# A helical minibinder against sarcosine oxidase subunit gamma

The target is the gamma subunit of sarcosine oxidase from Marinomonas, or possibly one domain of it. Its site is a surface of β-strands bordered by loops, mixing hydrophobic, polar and charged side chains.

Target sequence: MSNVNVKVRPDTPLAHISFPSAKQGGVTFQERGFYGHLTLRGNSGDAGFVSSVEEVLGLSLPVKALSSASNADVSIHWISPNEWLIISAKGDEAELEANLRAKLTGHFSVVDVSGGQTVFELSGDDVITLMKKSCGYDVEAELPMGKTVTTHFAKASVVMNRLDEKCFMLVVRRSFSDYVWRWIEDSSQEFGLVIKL

Starting binder, 89 residues: SEEEELSPEEEAMIEKAREKLLELFEKMKEKAKKKGSKMDFSFVRLALANELDALKEEMGLPETENFQRYLIAMFAQVLEEVQEEVDNQ

Modelled complex:
Amino acid sequence: MSNVNVKVRPDTPLAHISFPSAKQGGVTFQERGFYGHLTLRGNSGDAGFVSSVEEVLGLSLPVKALSSASNADVSIHWISPNEWLIISAKGDEAELEANLRAKLTGHFSVVDVSGGQTVFELSGDDVITLMKKSCGYDVEAELPMGKTVTTHFAKASVVMNRLDEKCFMLVVRRSFSDYVWRWIEDSSQEFGLVIKL
Amino acid sequence: SEEEELSPEEEAMIEKAREKLLELFEKMKEKAKKKGSKMDFSFVRLALANELDALKEEMGLPETENFQRYLIAMFAQVLEEVQEEVDNQ
Repeated sequence: MSNVNVKVRPDTPLAHISFPSAKQGGVTFQERGFYGHLTLRGNSGDAGFVSSVEEVLGLSLPVKALSSASNADVSIHWISPNEWLIISAKGDEAELEANLRAKLTGHFSVVDVSGGQTVFELSGDDVITLMKKSCGYDVEAELPMGKTVTTHFAKASVVMNRLDEKCFMLVVRRSFSDYVWRWIEDSSQEFGLVIKL
Repeated sequence: SEEEELSPEEEAMIEKAREKLLELFEKMKEKAKKKGSKMDFSFVRLALANELDALKEEMGLPETENFQRYLIAMFAQVLEEVQEEVDNQ
């Protein structure tokens, strides 16, 4: 009996890799490698900064630890008191950056980091167990649905967002994406790893 | 398993929460249509998760294990319906 080999889609950072996929399993993996990624820094106590970001994104600016906001094609995640990560639909990042620069004044930074990051989506009946094996952070108890934390996944720093009870998005630096993938593959063997294209 | 029936008041809370989630989804659809953009299910799912979290406090939803099971089951059904619609856009 053998697993079906599944190729990752050609347009992702892992596109050149062919790896075994179980037909059923407790962990499902999908790479979503062509989002736009922007880092945003600015003063959350400055009403002008807040209103300008909110106008450009059409979202409330998260100001509490762990908070995030999203609509159908962009999300923003609190990283620290004056730092956010914005994830956009494919191809929107250049326009978003330009619009932010046009509206923001004073001390701010907007940096396109799309070329340096990718997104792994992890889900399934055993995904919480996988997170317990992988993180010192207690995601089961301390990361509610809709919340985002910056933490370590194995040895890699990631931005981790909980999309629902058994589904997580990991924003991973591309320089660590092979390492994180291999960790997931190795750690999921006992559950079965399903690869979604 | 603990499949106890909800009271009529608790059932009404579940249905109201479902309605508010679907209202939010309709607003996101209209905005995406105006913008000429396609929706991404991960972003939509996150928006709905945050709305559910806000509704727990806004509506005073029971924190009992039994009620939370029905709430999570309703949310999973909403996500399935929404995902199908996003996939077919």

All structures here are computed, and calculation rather than measurement decides whether a change helps, harms or preserves binding. Each round makes two replacements in the binder and is compared with the baseline, the best design so far.

## Around the start of helix 2

Round 1, p.Met39Trp with p.Phe43His, is strongly disfavored by the calculation. In the baseline, the binder's loop residue Met39 rests on target Ala72. Phe43, in helix 2, nestles among target Tyr35, Ala72 to Ser75 and Ile87 to Ala89, while its backbone hydrogen-bonds to target Ser70. The variant cannot be placed reliably. Polar histidine may suit this pocket poorly, or tryptophan may crowd the loop.

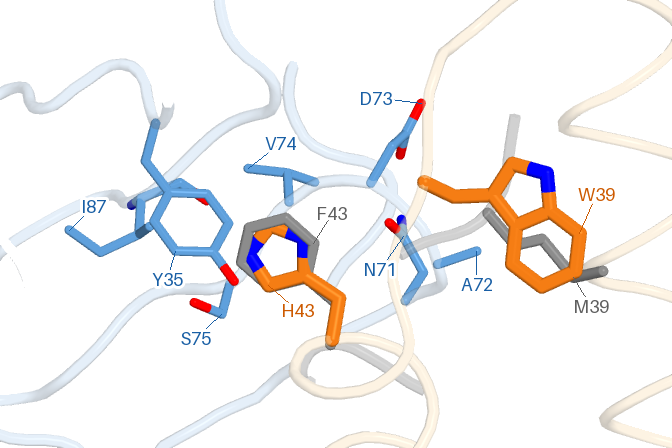
Replacements p.Phe43His and p.Met39Trp near target Tyr35, Ala72 and Ile87, with old side chains gray, new ones orange and target residues blue. The close-ups each come from a single predicted structure, whose polar contacts are dashed; the description keeps to bonds found in a majority of the models.

Round 2 combines p.Phe43Val and p.Phe75Leu and scores far below the baseline. The binder loses two rings, one from the pocket and one from helix 3, where Phe75 leans on target Met145. No dependable pose emerges. Both new residues are hydrophobic but smaller, suggesting that size or shape matters at one position or both.

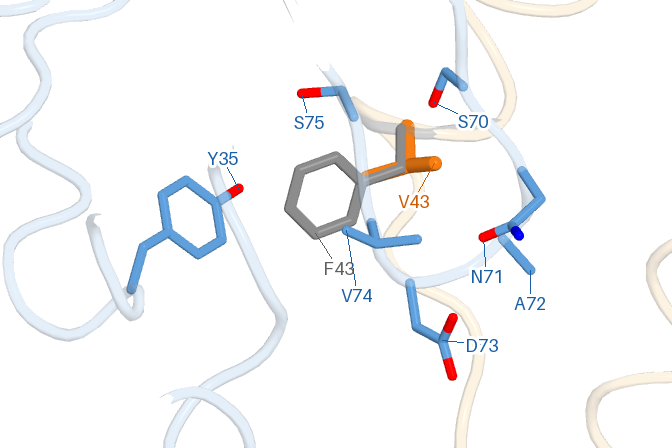
Replacement p.Phe43Val, overlaid on the baseline pose, near target Tyr35, Ala72 and Val74.

In round 3, the calculation disfavors p.Ser42Tyr with p.Phe43Tyr. Binder Tyr43 keeps most of the pocket contacts and hydrogen-bonds to the target backbone at Ile87 to Ala89. Binder Tyr42 trades serine's hydrogen bond to target Glu121 for bonds to Ser75 and His77, plus packing on Tyr35, Ser75, Leu163 and Met169. However, binder Met28, Met39 and Asp40 lose contacts with the target's Asn71–Ala72 loop, which may outweigh the gains.

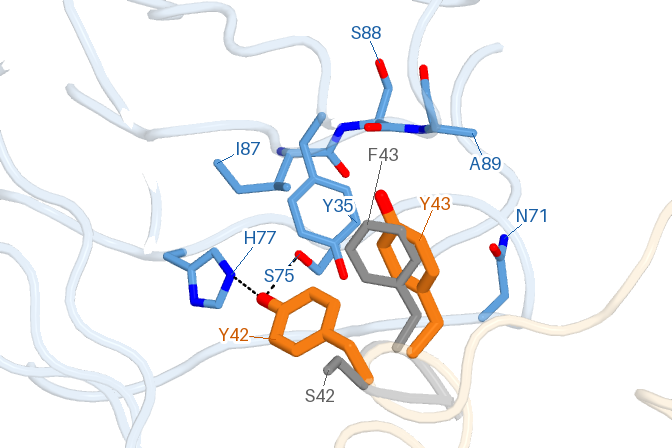
Replacements p.Phe43Tyr and p.Ser42Tyr near target Tyr35, Ser75, His77 and Ile87.

The pair in round 4, p.Phe43Lys and p.Arg45Ser, falls far below the baseline and leaves the binding mode uncertain. Lysine brings a charge to the ring's position, where burial is probably costly. Serine is too short and neutral to reproduce the salt bridges from binder Arg45 to target Glu121 and Asp164. The two effects cannot be separated.

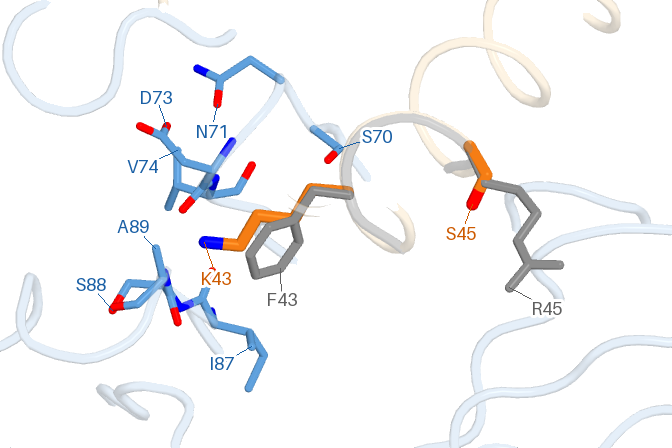
Replacement p.Phe43Lys with p.Arg45Ser, overlaid on the baseline pose, with target Ser70, Val74 and Ile87.

## Along the face of helix 2

Round 5 introduces p.Ala49Glu and p.Leu52Glu, which the calculation heavily disfavors. Binder Ala49 originally sits against target Met145, and Leu52 grazes it. Now the pose shifts: Glu49 pairs with target Arg32 but approaches the like charge of target Glu121, while Glu52 finds no lasting partner. Helix 1 rearranges its contacts too. Carboxylates seem a poor match for the nonpolar methionine surface.

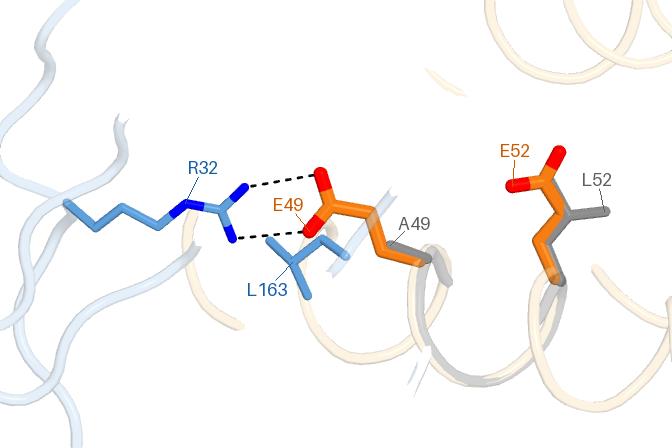
Replacements p.Ala49Glu and p.Leu52Glu, with the old binder overlaid on the new pose, and target Arg32 and Leu163.

With p.Arg45Gly and p.Ile72Val, round 6 scores far lower than the baseline. Glycine removes the binder's Arg45 salt bridges and its packing on target Leu163, Asp164 and Cys167. Valine shortens a helix 3 residue that touches target Glu165. No convincing complex results, perhaps because glycine both strips away packing and destabilizes helices.

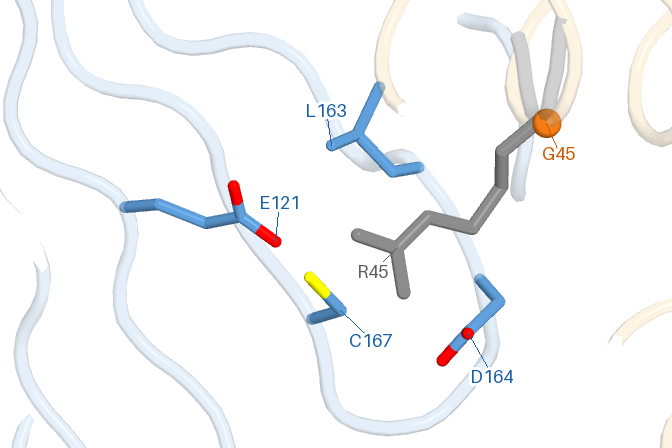
Replacement p.Arg45Gly, overlaid on the baseline pose, near target Glu121, Leu163, Asp164 and Cys167.

Round 7, p.Ala47Asn with p.Asn50Gln, is also strongly disfavored. Binder Asn47 retains alanine's packing on target Ser70 and adds a backbone hydrogen bond to it. Binder Gln50 keeps asparagine's bond to target Ser68 and adds others to Ser70 and the backbones of Ser68 and Gly146. Meanwhile, binder Phe43 loses its bond to target Ser70, and binder Met28 leaves target Asn71. The longer side chains may disturb the helix's seating, so extra hydrogen bonds guarantee nothing.

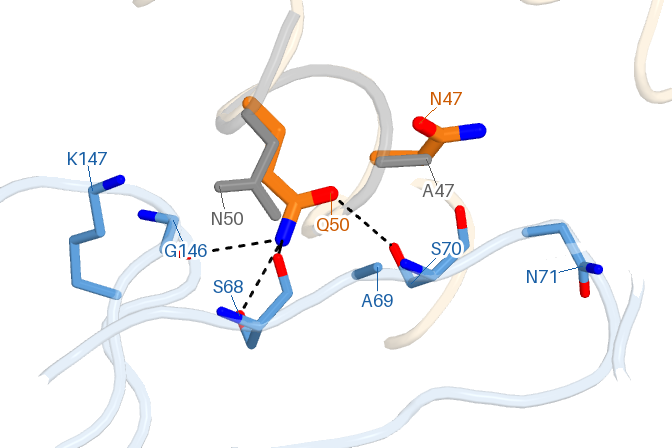
Replacements p.Asn50Gln and p.Ala47Asn near target Ser68, Ser70 and Gly146.

Round 8 makes p.Leu46Gln and p.Leu52Lys and lands far below the baseline, without a trustworthy pose. Binder Leu46 normally lies against target Ser70, Gly146, Asn161 and Leu163. An amide in that enclosed spot may give up water without finding partners, though the new charge near target Met145 could also contribute.

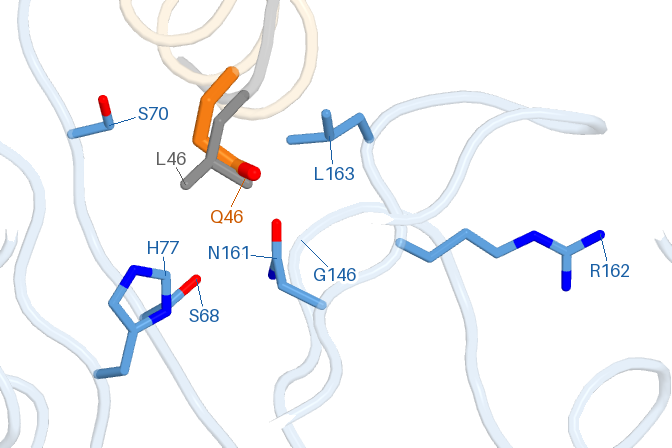
Replacement p.Leu46Gln near target Ser70, Gly146, Asn161 and Leu163.

In round 9, p.Lys38Leu and p.Ala47Val score about level with the baseline and are not kept. The binder's loop residue 38 loses only a glancing contact with target Asp73. Binder Val47 still packs on target Ser70 and gains a backbone hydrogen bond there. Around the target's Asn71–Asp73 loop, binder Leu24 and Lys31 gain contacts while Met28, Lys35 and Met39 lose them, apparently an even exchange.

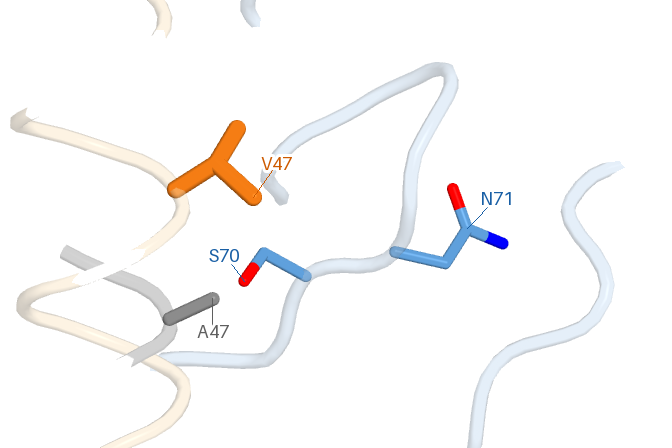
Replacement p.Ala47Val beside target Ser70 and Asn71.

## The connecting loop and the flanks of helix 2

The calculation disfavors round 10, p.Gly60Lys with p.Arg69Glu. Binder position 60 lies in a loop and position 69 in helix 3, and neither holds a stable contact with the target before or after. The interface contacts therefore offer no explanation.

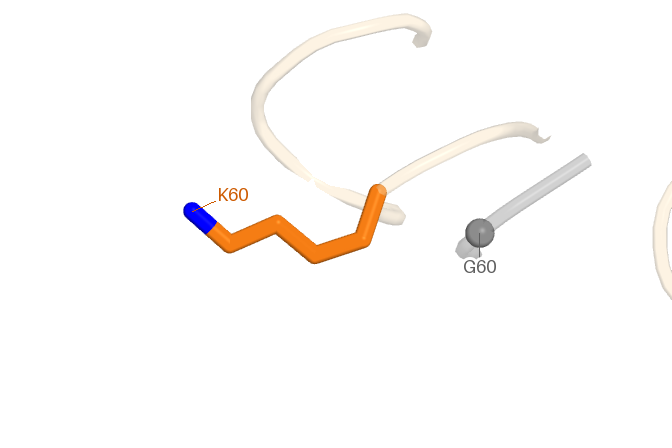
Replacement p.Gly60Lys, with no target residue near enough to draw.

Round 11 pairs p.Ser42Pro with p.Leu46Met and scores well below the baseline, by a large margin. Binder Pro42 touches target Arg32 but cannot make serine's hydrogen bond to target Glu121. Binder Met46 keeps target Ser70 and Leu163, yet exchanges Gly146 and Asn161 for Ser75, His77 and Met169. Binder Arg45 also stops packing on target Asp164. The lost bond or the redirected side chain could be responsible.

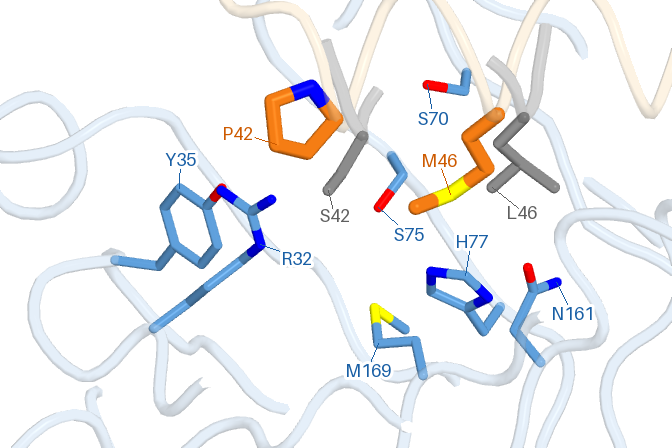
Replacements p.Leu46Met and p.Ser42Pro near target Arg32, Ser70, Ser75, His77 and Met169.

Round 12, p.Arg45Asn with p.Glu63Lys, is neither favored nor disfavored, and the baseline stays. Binder Asn45 loses both salt bridges and keeps only the packing on target Leu163. Binder loop residue 63 has no steady target partner in either form. Unless that distant change compensates, the bridges are dispensable, so their loss alone is unlikely to explain rounds 4 and 6.

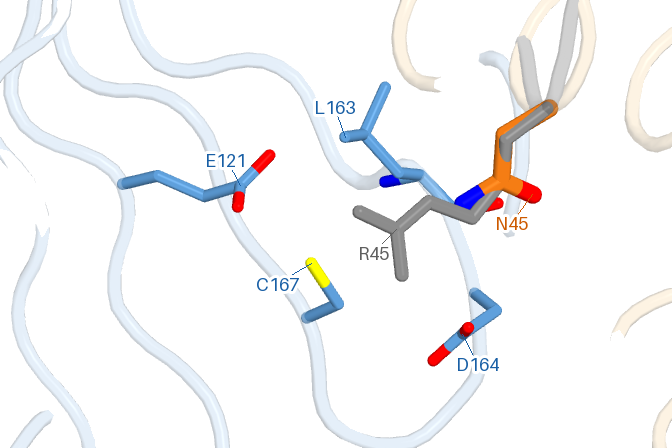
Replacement p.Arg45Asn near target Glu121, Leu163, Asp164 and Cys167.

## Helix 3 and the rim of the site

Round 13 brings p.Leu52Ile and p.Leu79Arg, scores above the baseline, and both are carried forward. Binder Ile52 only brushes target Met145, as leucine does. In helix 3, Arg79 preserves leucine's packing on target Asp164 and adds salt bridges to Asp164 and Glu165. A few packing contacts fade elsewhere, including binder Ile72 on target Glu165. Charge complementarity is the likely benefit, although the arginine is not tested alone.

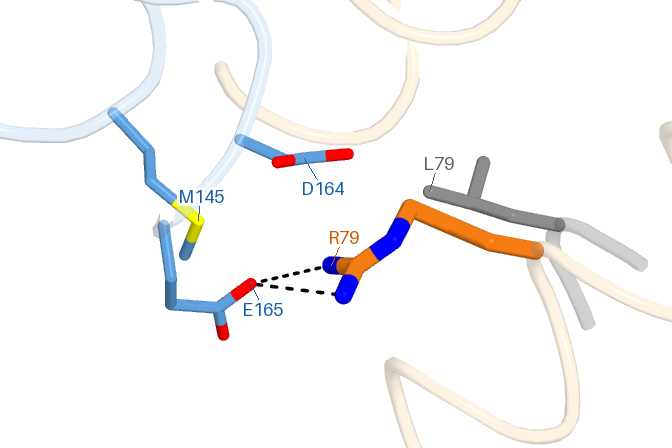
Replacement p.Leu79Arg near target Met145, Asp164 and Glu165.

Against this new baseline, round 14, p.Asp40Asn with p.Ala47Gly, is sharply disfavored. The binder's loop residue Asp40 by now forms a salt bridge with target Arg32. Neutral asparagine loses it while keeping the contacts with target Tyr35 and Ala72. Binder Gly47 scarcely reaches target Ser70, binder Leu46 leaves target Asn161, and binder Arg79 loses its bridge to target Glu165. Lost charge pairing and a looser helix are both plausible causes.

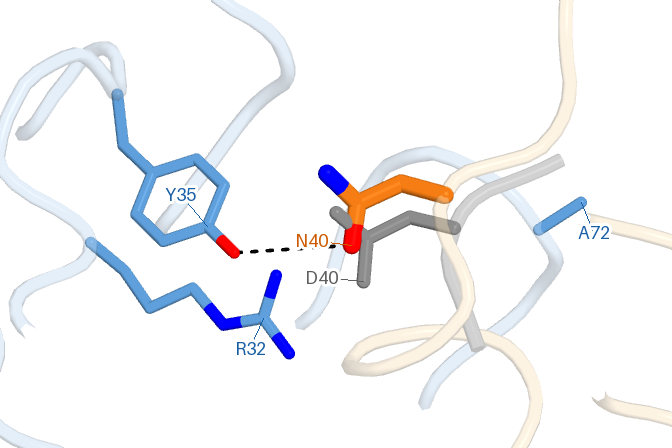
Replacement p.Asp40Asn near target Arg32, Tyr35 and Ala72.

Round 15, p.Asp53Asn with p.Ile72Met, is favored by the calculation, and both replacements stay. In helix 2, position 53 trades a salt bridge with target Lys147 for a hydrogen bond to the backbone of target Met145. Binder Met72 lightly touches that methionine as well as target Glu165. Binder Ala47 switches from packing on target Ser70 to a backbone hydrogen bond. The fit around Met145 may improve, but neither replacement can be credited alone.

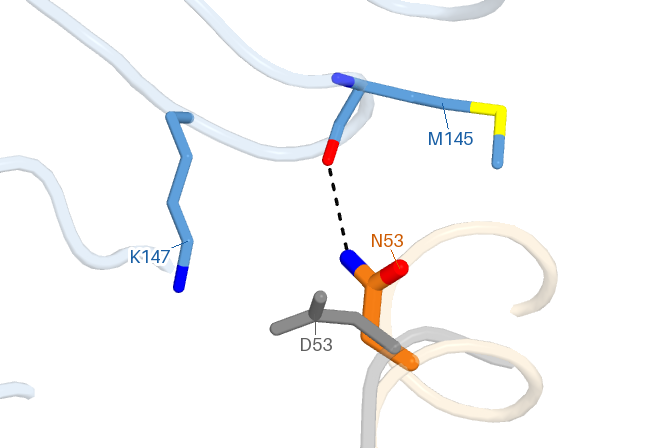
Replacement p.Asp53Asn near target Met145 and Lys147.

## What the target asks of a binder

The best design carries p.Leu52Ile, p.Asp53Asn, p.Ile72Met and p.Leu79Arg. It scores far above the starting binder, with a confidently predicted interface.

Final sequence: SEEEELSPEEEAMIEKAREKLLELFEKMKEKAKKKGSKMDFSFVRLALANEINALKEEMGLPETENFQRYLMAMFAQVREEVQEEVDNQ

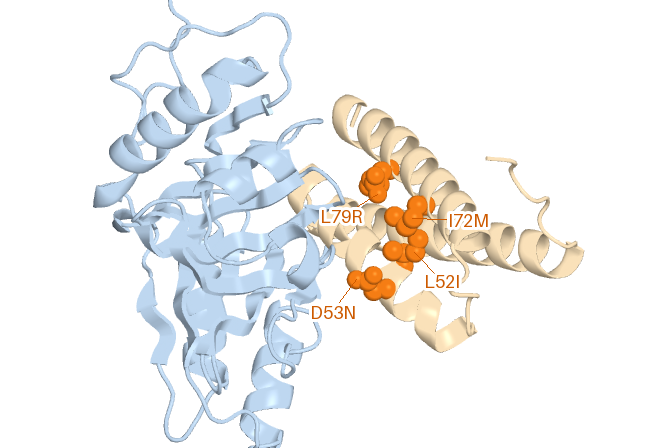
The final complex, with the target pale blue, the binder pale orange and side chains that differ from the start as orange spheres.

Because replacements come in pairs, preferences at single positions remain inferences. The predictions favor a hydrophobic core on the binder: Phe43 in the pocket by target Tyr35 and Ile87, Leu46 against target Leu163, and Ala49 and Phe75 on target Met145. Binder position 47 suits alanine or valine, and position 45 appears to accept asparagine as well as arginine.

Around that core, they favor matched polar partners: binder Asp40 for target Arg32, binder Ser42 for target Glu121, binder Asn50 for target Ser68, binder Asn53 for the target's Met145 backbone, and binder Arg79 for target Asp164 and Glu165. They argue against replacing Phe43, putting polar or charged groups on the core, placing glycine in helix 2, and adding bulk that disturbs the binder's hold on the target's Ser70–Ala72 stretch.